The surface this binder covered was mostly a long loop near the start of its target, a DUF397 domain-containing protein from Nocardia nova. The loop runs from a string of valines through aromatic, charged and polar residues, with strands close by. The binder was a 64-residue miniprotein that presented two helices to it.

Target sequence: MSDMQKVDVSVWFKSTFSDHGNACVEVRICDHEVLVRDSKYVGDVAAQPMIAVRASRWHEFLETVAGRGAGGKDGLPLIDYRNDGSVSLSAGTVTLTYTRPEWDAFRDGIEHNEFDSVPSAA

Starting binder: NLNFAGLSLAQALQIRLLRRNFRRRMRYLRRRGRRKGIPPAELRAMQRRERAYFREQLREVAAQ

In silico complex, binder last:
């Protein structure tokens, strides 16, 4: 009936377990995609790099981050656990790099179902 | 309830989710602070940053 059921209000948010405002994985759940960014970014907001995951693939991506996914599926961001302990998330030409505590906080949020919410039932 | 002049149902629902998340974050922060022995002044500074983050989220939702 109305576009309100398909177009939801969205906002950037972070895991309950994240390090409070310093550095974290930020997520924004939109109507057809979920956006991921790095709160450490300094610069022009219009140029801030982001990774988009199709909303229909978001659950699969979260399972991969949690270590339960098979991995290797086309269309999902690549996760690189680097030798220095950091974790890089890549899609296309965009790479977001997180420290291990930032990534672990993201994983903890996943395990507490903090990123599963969709503003409207899809 | 929210200001009838400024907020839609979708905004109100999102604000409710944000408030729940914020309460969880504050609870977790207090528990972690006790477990790690964080000085009370440092813990209060962390809480202030969390309140600021929450206020910015509210502002962004209200602007939509």
């Amino acid at each position: 009936m109305s576009d309100m059921q398909k177009v939801d209000v969205s906002v950037w948010f972070k895991s309950t377990f994240s390090d409070h405002g310093n550095a974290c994985v930020e997520v924004r759940i939109c109507d057809h995609e979920v956006l991921v960014r790095d709160s450490k970014y300094v610069g022009d907001v219009a140029a801030q790099p982001m990774i988009a995951v199709r909303a229909s693939r978001w659950h699969e991506f979260l399972e991969t981050v949690a270590g339960r996914g098979a991995g290797g599926k086309d269309g999902l961001p690549l996760i690189d656990y680097r030798n220095d302990g950091s974790v890089s998330l890549s899609a296309g030409t965009v790479t977001l790099t997180y420290t291990r505590p930032e990534w672990d906080a993201f994983r903890d949020g996943i395990e507490h179902n903090e990123f599963d919410s969709v503003p409207s039932a899809a | 309830n929210l200001n009838f002049a400024g907020l839609s149902l979708a905004q109100a629902l999102q604000i409710r989710l944000l408030r729940r998340n914020f309460r969880r974050r504050m609870r977790y922060l207090r528990r972690r602070g006790r477990r790690k022995g964080i000085p009370p002044a440092e813990l209060r500074a962390m809480q202030r940053r969390e309140r600021a983050y929450f206020r910015e989220q509210l502002r962004e939702v209200a602007a939509q």

Nothing was measured in a lab: every structure and every effect on binding came from a computer prediction. A script chose the changes, all in the binder, and each variant was compared with the best design so far, the template.

The first variant combined Q57Y and Q64M, and its predicted affinity fell sharply. Q57, on the second helix, had hydrogen-bonded to the backbone of the target's W12, while Q64, at the binder's tip, only grazed the target's R28. The variant could not be placed reliably on the target, so its new contacts were unknown.

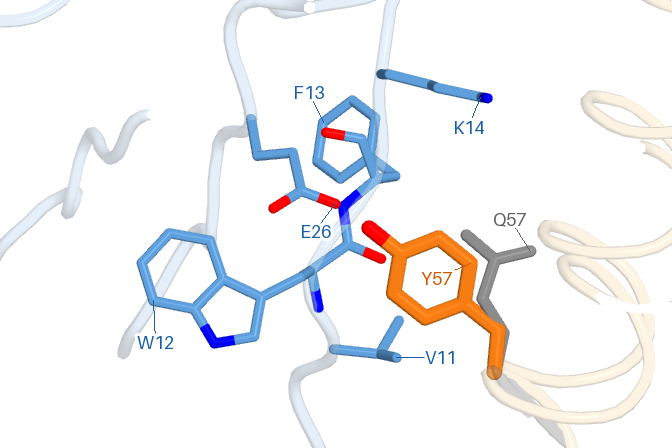
Q57Y, overlaid on the earlier design's pose near target W12 and E26, with the old side chain gray, the new one orange and target residues blue. Dashes in these pictures mark polar contacts in a single prediction; only those that persist from model to model count as bonds in the text.

Applied together, Y28D, R49E and Q64V were predicted to be highly detrimental. Y28, on the first helix, had rested against the target's T16 and F17, while R49, on the second, brushed its H20. No dependable pose emerged. Losing the ring or adding acids near the target's D19 could have mattered, but neither was tested alone.

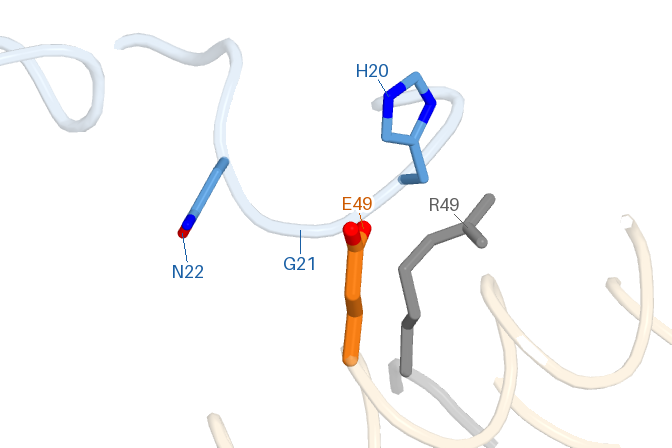
R49E beside target H20, G21 and N22.

Q57L with Q64N seemed very unfavorable to modelled binding, again leaving the pose uncertain. Leucine cannot make the side-chain hydrogen bond that Q57 offered to the target's W12, a plausible cost, although the change at the tip could not be cleared of blame.

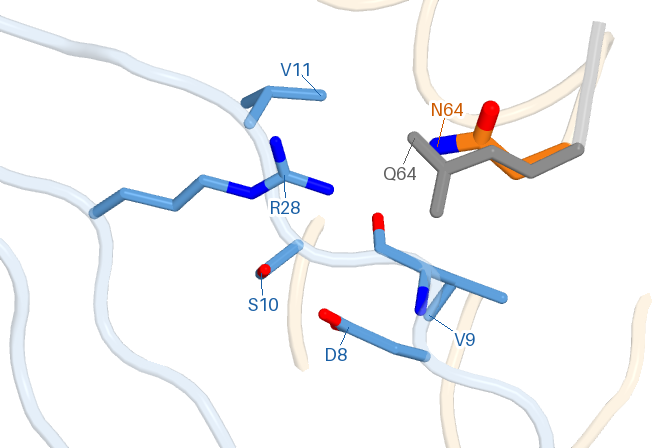
Q64N near target S10, V11 and R28.

There was reason to expect weaker binding from Y28A with Y53W. On the second helix, tryptophan kept the tyrosine's contact with target K14 and its hydrogen bond to target E26, and also reached target F13. The binder's R25 and R32 gained hydrogen bonds to the loop. Alanine, however, gave up Y28's hold on the target's T16 and F17, which may have outweighed those gains.

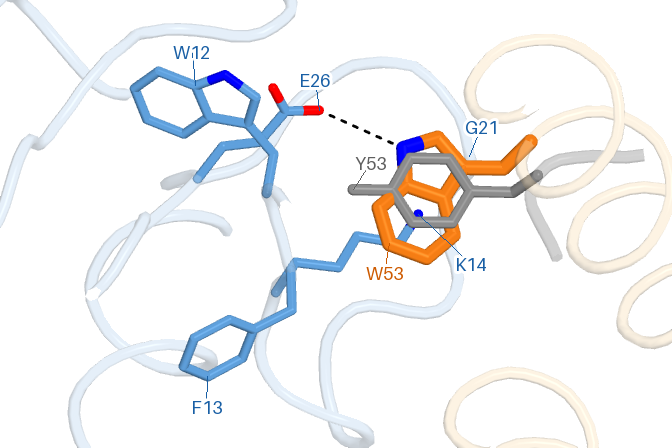
Y53W among target F13, K14 and E26.

With Y53M alone, predicted affinity dropped steeply and the binder had no trustworthy pose. Tyrosine had offered a flat ring to the target's K14 and a hydroxyl to its E26. Methionine has neither, which suggested that this site needed more than a hydrophobic side chain.

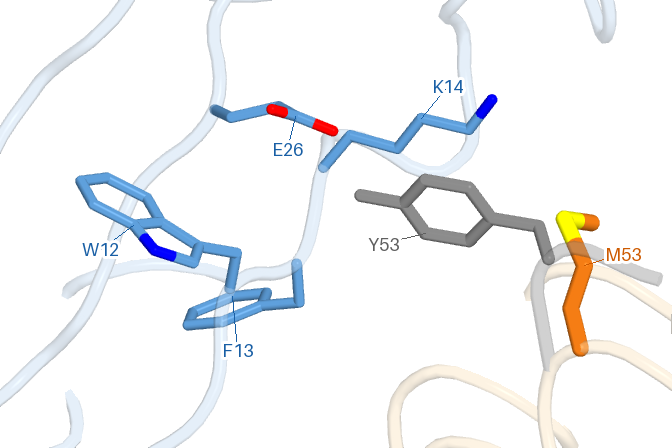
Y53M near target F13, K14 and E26.

The trio L18A, R25F and Y53L was predicted to harm binding badly. L18 had leaned on the target's V11, and R25 on its T16, close to the like charge of its K14. With no reliable pose, the damage could not be apportioned, but position 53 had again lost both its ring and its hydrogen-bond donor.

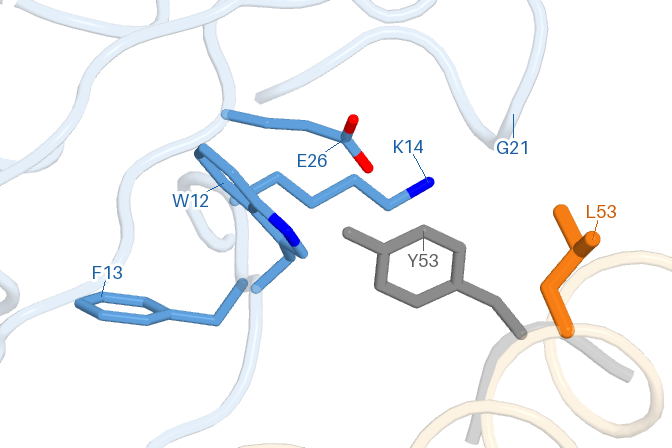
Y53L, overlaid on the earlier design's pose near target K14 and E26.

A10V with Y53W appeared favorable to predicted binding. Where alanine on the first helix had made no lasting contact, valine met the target's V7 and V9, a natural hydrophobic match. Tryptophan again added target F13 while holding K14 and E26, this time with the binder's Y28 intact. The binder's R25 gained a hydrogen bond to the backbone of target K14, and its Q57 lost the one to target W12. Neither change could take sole credit, and both entered the template.

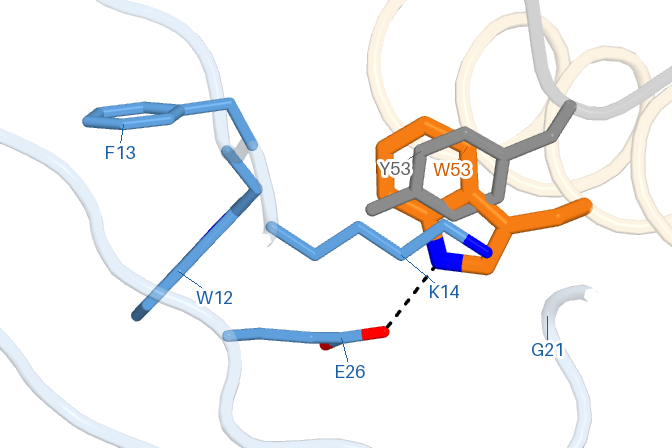
Y53W beside target F13, K14 and E26.

W53D and Q57M together were expected to make binding much weaker. Aspartate formed a salt bridge with the target's K14 but surrendered the tryptophan's packing and its hydrogen bond to target E26. Methionine, like the glutamine before it, only skimmed the target, so the lost ring looked the likelier cause.

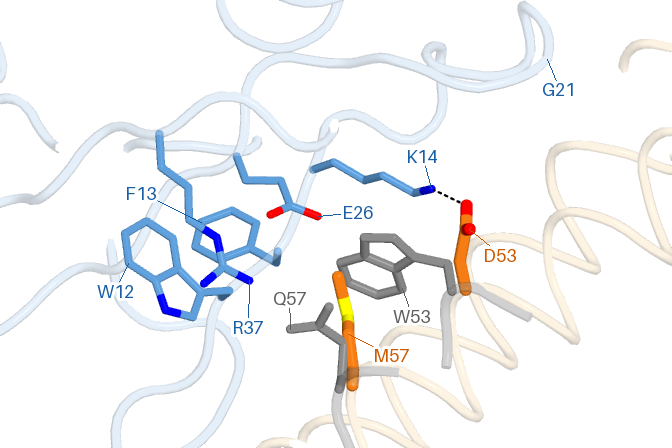
W53D and Q57M near target W12, K14, E26 and R37.

When the binder carried L13V and R20H, both on the first helix, its predicted affinity held roughly steady. Valine kept leucine's contact with target V9 and added M4, while histidine lost only a faint touch with the target's last residues. One hydrophobic side chain seemed to stand in for another, and the template was unchanged.

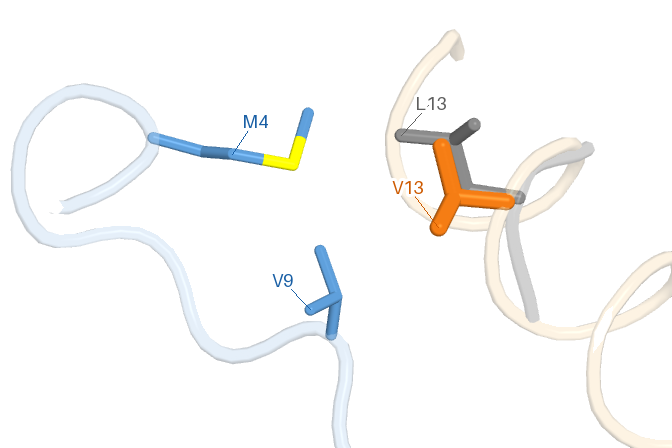
L13V beside target M4 and V9.

Pairing L13V with Q57I was predicted to be severely detrimental. Valine still met the target's V9, and isoleucine grazed the same target residues as glutamine had, W12, E26 and R37, so the contacts did not explain the drop. Since L13V had just been tolerated, suspicion fell on Q57I, a hydrophobic side chain beside charged neighbors.

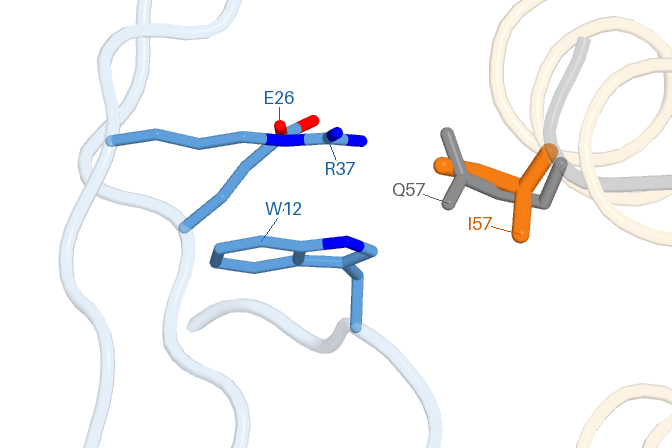
Q57I near target W12, E26 and R37.

R25N, on its own, came out favorable in the prediction. Arginine had lain against the target's K14 and hydrogen-bonded to the backbone of K14 and S15, but it also put two positive charges close together. Asparagine hardly reached the target, and the binder's R32 settled against target T16. Relief from repulsion may have been worth more than the lost bonds. R25N joined the template.

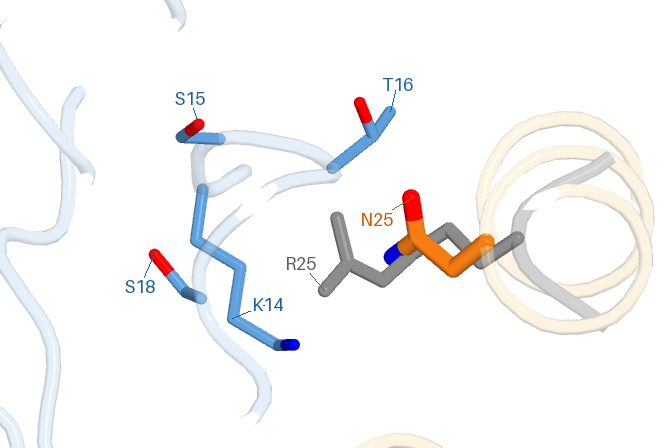
R25N near target K14, S15 and T16.

The set N3D, A12E and M46R was expected to leave binding neither stronger nor weaker. Binder positions 3 and 12 made no sustained contact before or after. On the second helix, M46 had rested on the target's D19, whereas arginine only brushed D19 and H20, forming no salt bridge. The binder's V10 also slipped off target V9. None of these changes was kept.

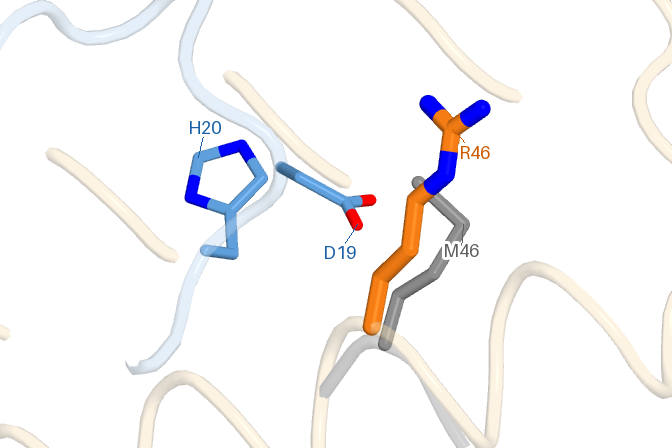
M46R near target D19 and H20.

Given R49L alone, the binder's predicted affinity fell. Arginine had lain against target G21, and leucine sat against H20 instead. Over on the first helix, R32 lost its hydrogen bonds and packing with target T16. A long, charged side chain at position 49 may have helped hold this polar stretch of loop where both helices could reach it.

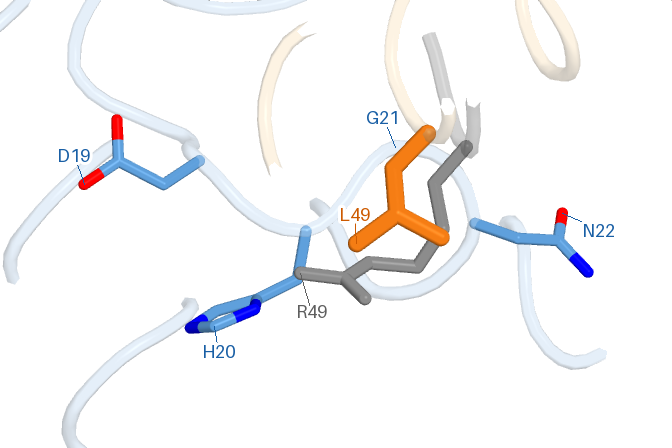
R49L beside target H20 and G21.

By itself, W53D was predicted to be deeply damaging. The salt bridge to the target's K14 returned, and the binder's Q57 regained its bond to the backbone of target W12. Neither made up for removing a broad ring that had touched target F13, K14 and E26 and donated a hydrogen bond to E26. Aspartate may also have been repelled by that glutamate.

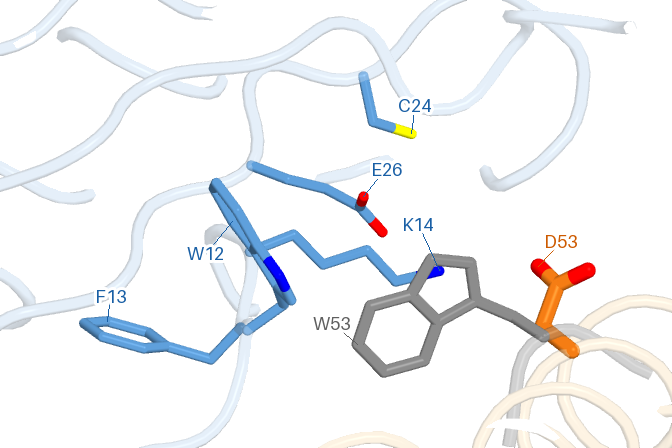
W53D among target F13, K14 and E26.

L18K, N25H and R32E, all on the first helix, looked strongly unfavorable to computed binding. Lysine stayed on the target's V11 and bonded to its W12 backbone, and histidine bonded to the backbone of target T16 and S18. Glutamate, though, lost R32's whole grip on target T16 and F17. Contacts shifted elsewhere too, with the binder's W53 leaving target F13. The charge reversal was a plausible culprit, but was not isolated.

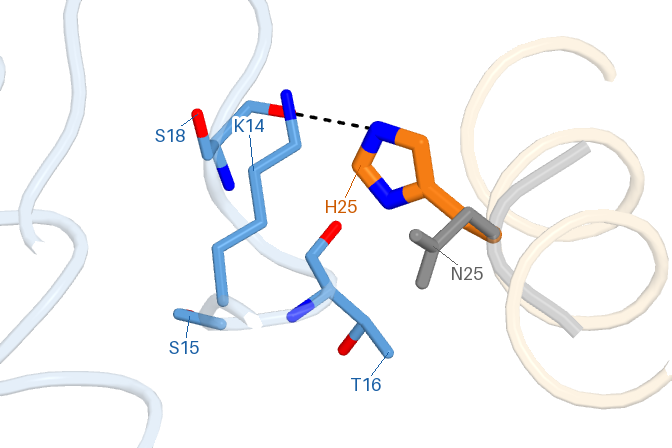
N25H near target T16 and S18.

Much weaker binding was expected from R16I, N21M and N25W, also on the first helix. Isoleucine, like the arginine it replaced, stayed clear of the target. Methionine added target V11 and F13 to asparagine's contact with P119, and tryptophan lay against target K14 and T16, while the binder's V10 lost target V9. The contacts gave no clear explanation, although the added bulk may have crowded the loop.

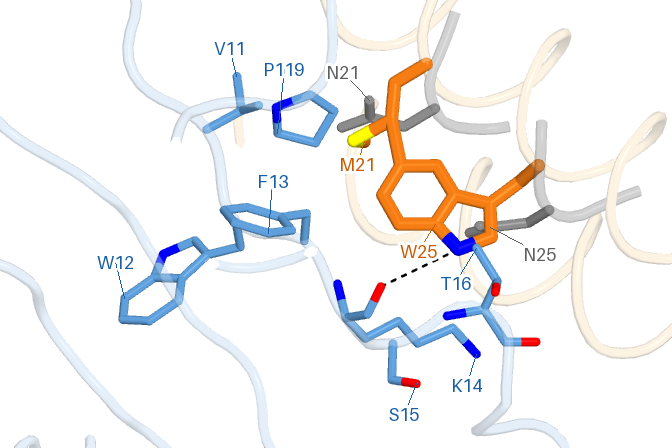
N21M and N25W near target V11, F13, K14, T16 and P119.

With M46R and W53D, predicted affinity went down. Arginine kept methionine's packing with the target's D19 and added a salt bridge and a backbone hydrogen bond to it. Aspartate lost the tryptophan's contacts and merely grazed target K14 and N22. The decline was milder than with W53D alone, hinting that the arginine had recovered some ground.

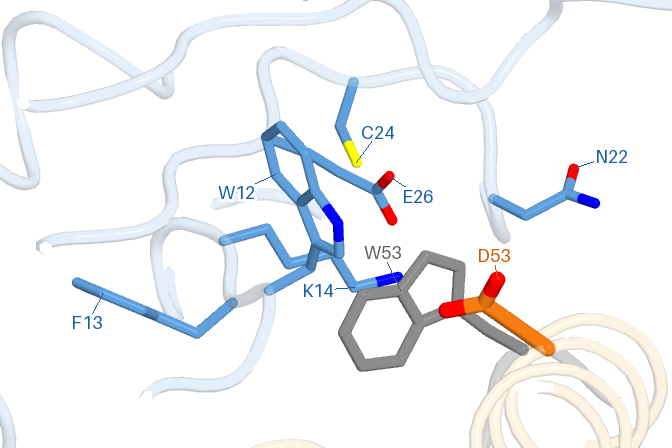
W53D near target K14, N22 and E26.

R32Y with R49E was predicted to carry a heavy cost. Tyrosine abandoned R32's hydrogen bonds to the target's T16 and only brushed its D19. Glutamate traded R49's contact with target G21 for glancing ones, and the binder's M46 came off target D19, though its Y28 gained target F17. Removing both arginines and adding an acid probably suited this aspartate-bearing loop poorly.

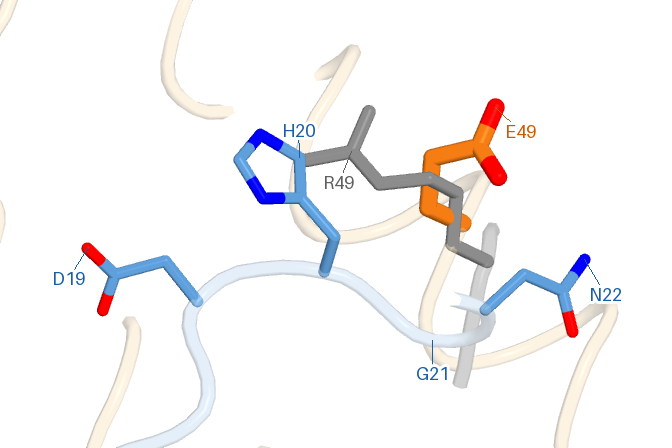
R49E near target D19, H20 and G21.

A12E, M46R and E56R together appeared to favor binding in the prediction. Position 12 stayed out of contact, and R56 just reached the target's N22, where glutamate had made no regular contact. Arginine at 46 kept methionine's packing with target D19 and formed a salt bridge to it, while the binder's R32 lost some packing with target T16. The bridge was an appealing explanation, but A12E and M46R had been neutral alongside N3D, so E56R and the more positive second helix may have mattered too. All three changes were kept.

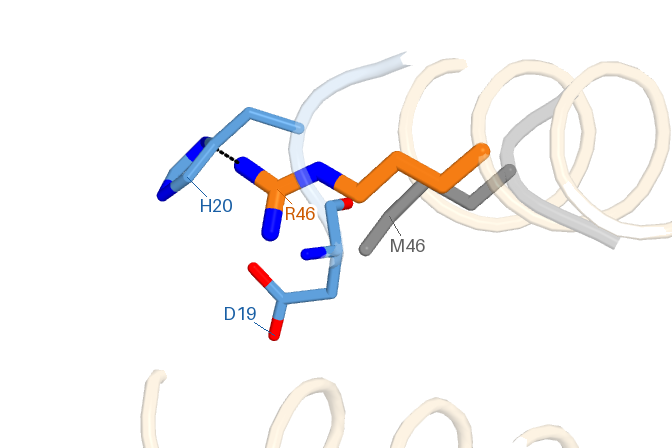
M46R beside target D19 and H20.

That variant was the best overall. It carried A10V, A12E, R25N, M46R, Y53W and E56R, had a confidently modelled interface, and was predicted to bind far better than the starting design.

Final binder: NLNFAGLSLVQELQIRLLRRNFRRNMRYLRRRGRRKGIPPAELRARQRRERAWFRRQLREVAAQ

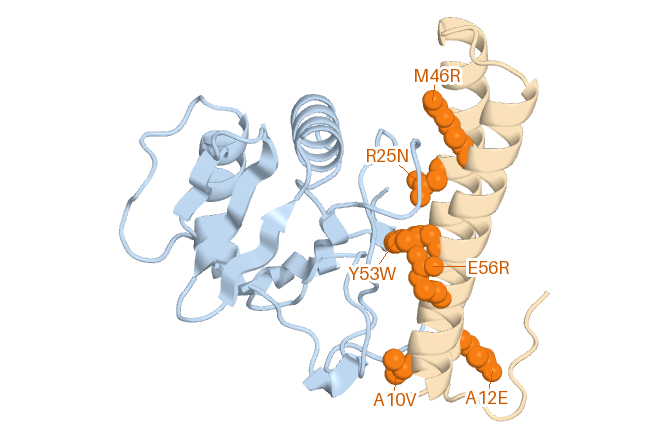
The final complex, with the target pale blue, the binder pale orange and side chains that differ from the start as orange spheres.

For this target, the predictions favored a large aromatic hydrogen-bond donor at binder position 53, lying against target F13 and K14 and bonding to E26. Tryptophan served in the best design, while every variant with methionine, leucine or aspartate there fared worse. Nearby, the binder's E50 paired with target K14, and its Q57 and E60 engaged target R37. Position 57 appeared best left polar, though its hydrophobic replacements always came with other changes.

Along the first helix, the favored design covered the target's V7, V9 and V11 with the hydrophobic V10, L13, L17 and L18, helped by Q14. It held target T16 with the ring of Y28 and the hydrogen bonds of R32. At binder position 25, near target K14, small, neutral asparagine was preferred to arginine, and variants with rings there did poorly, though never as single changes.

Around the target's D19, H20 and G21, the predictions leaned toward arginines at binder positions 46 and 49. They argued against acids at 28, 32 and 49, each tried only in combination, and against leucine at 49. Above all, they discouraged trading the ring at 53 for a salt bridge.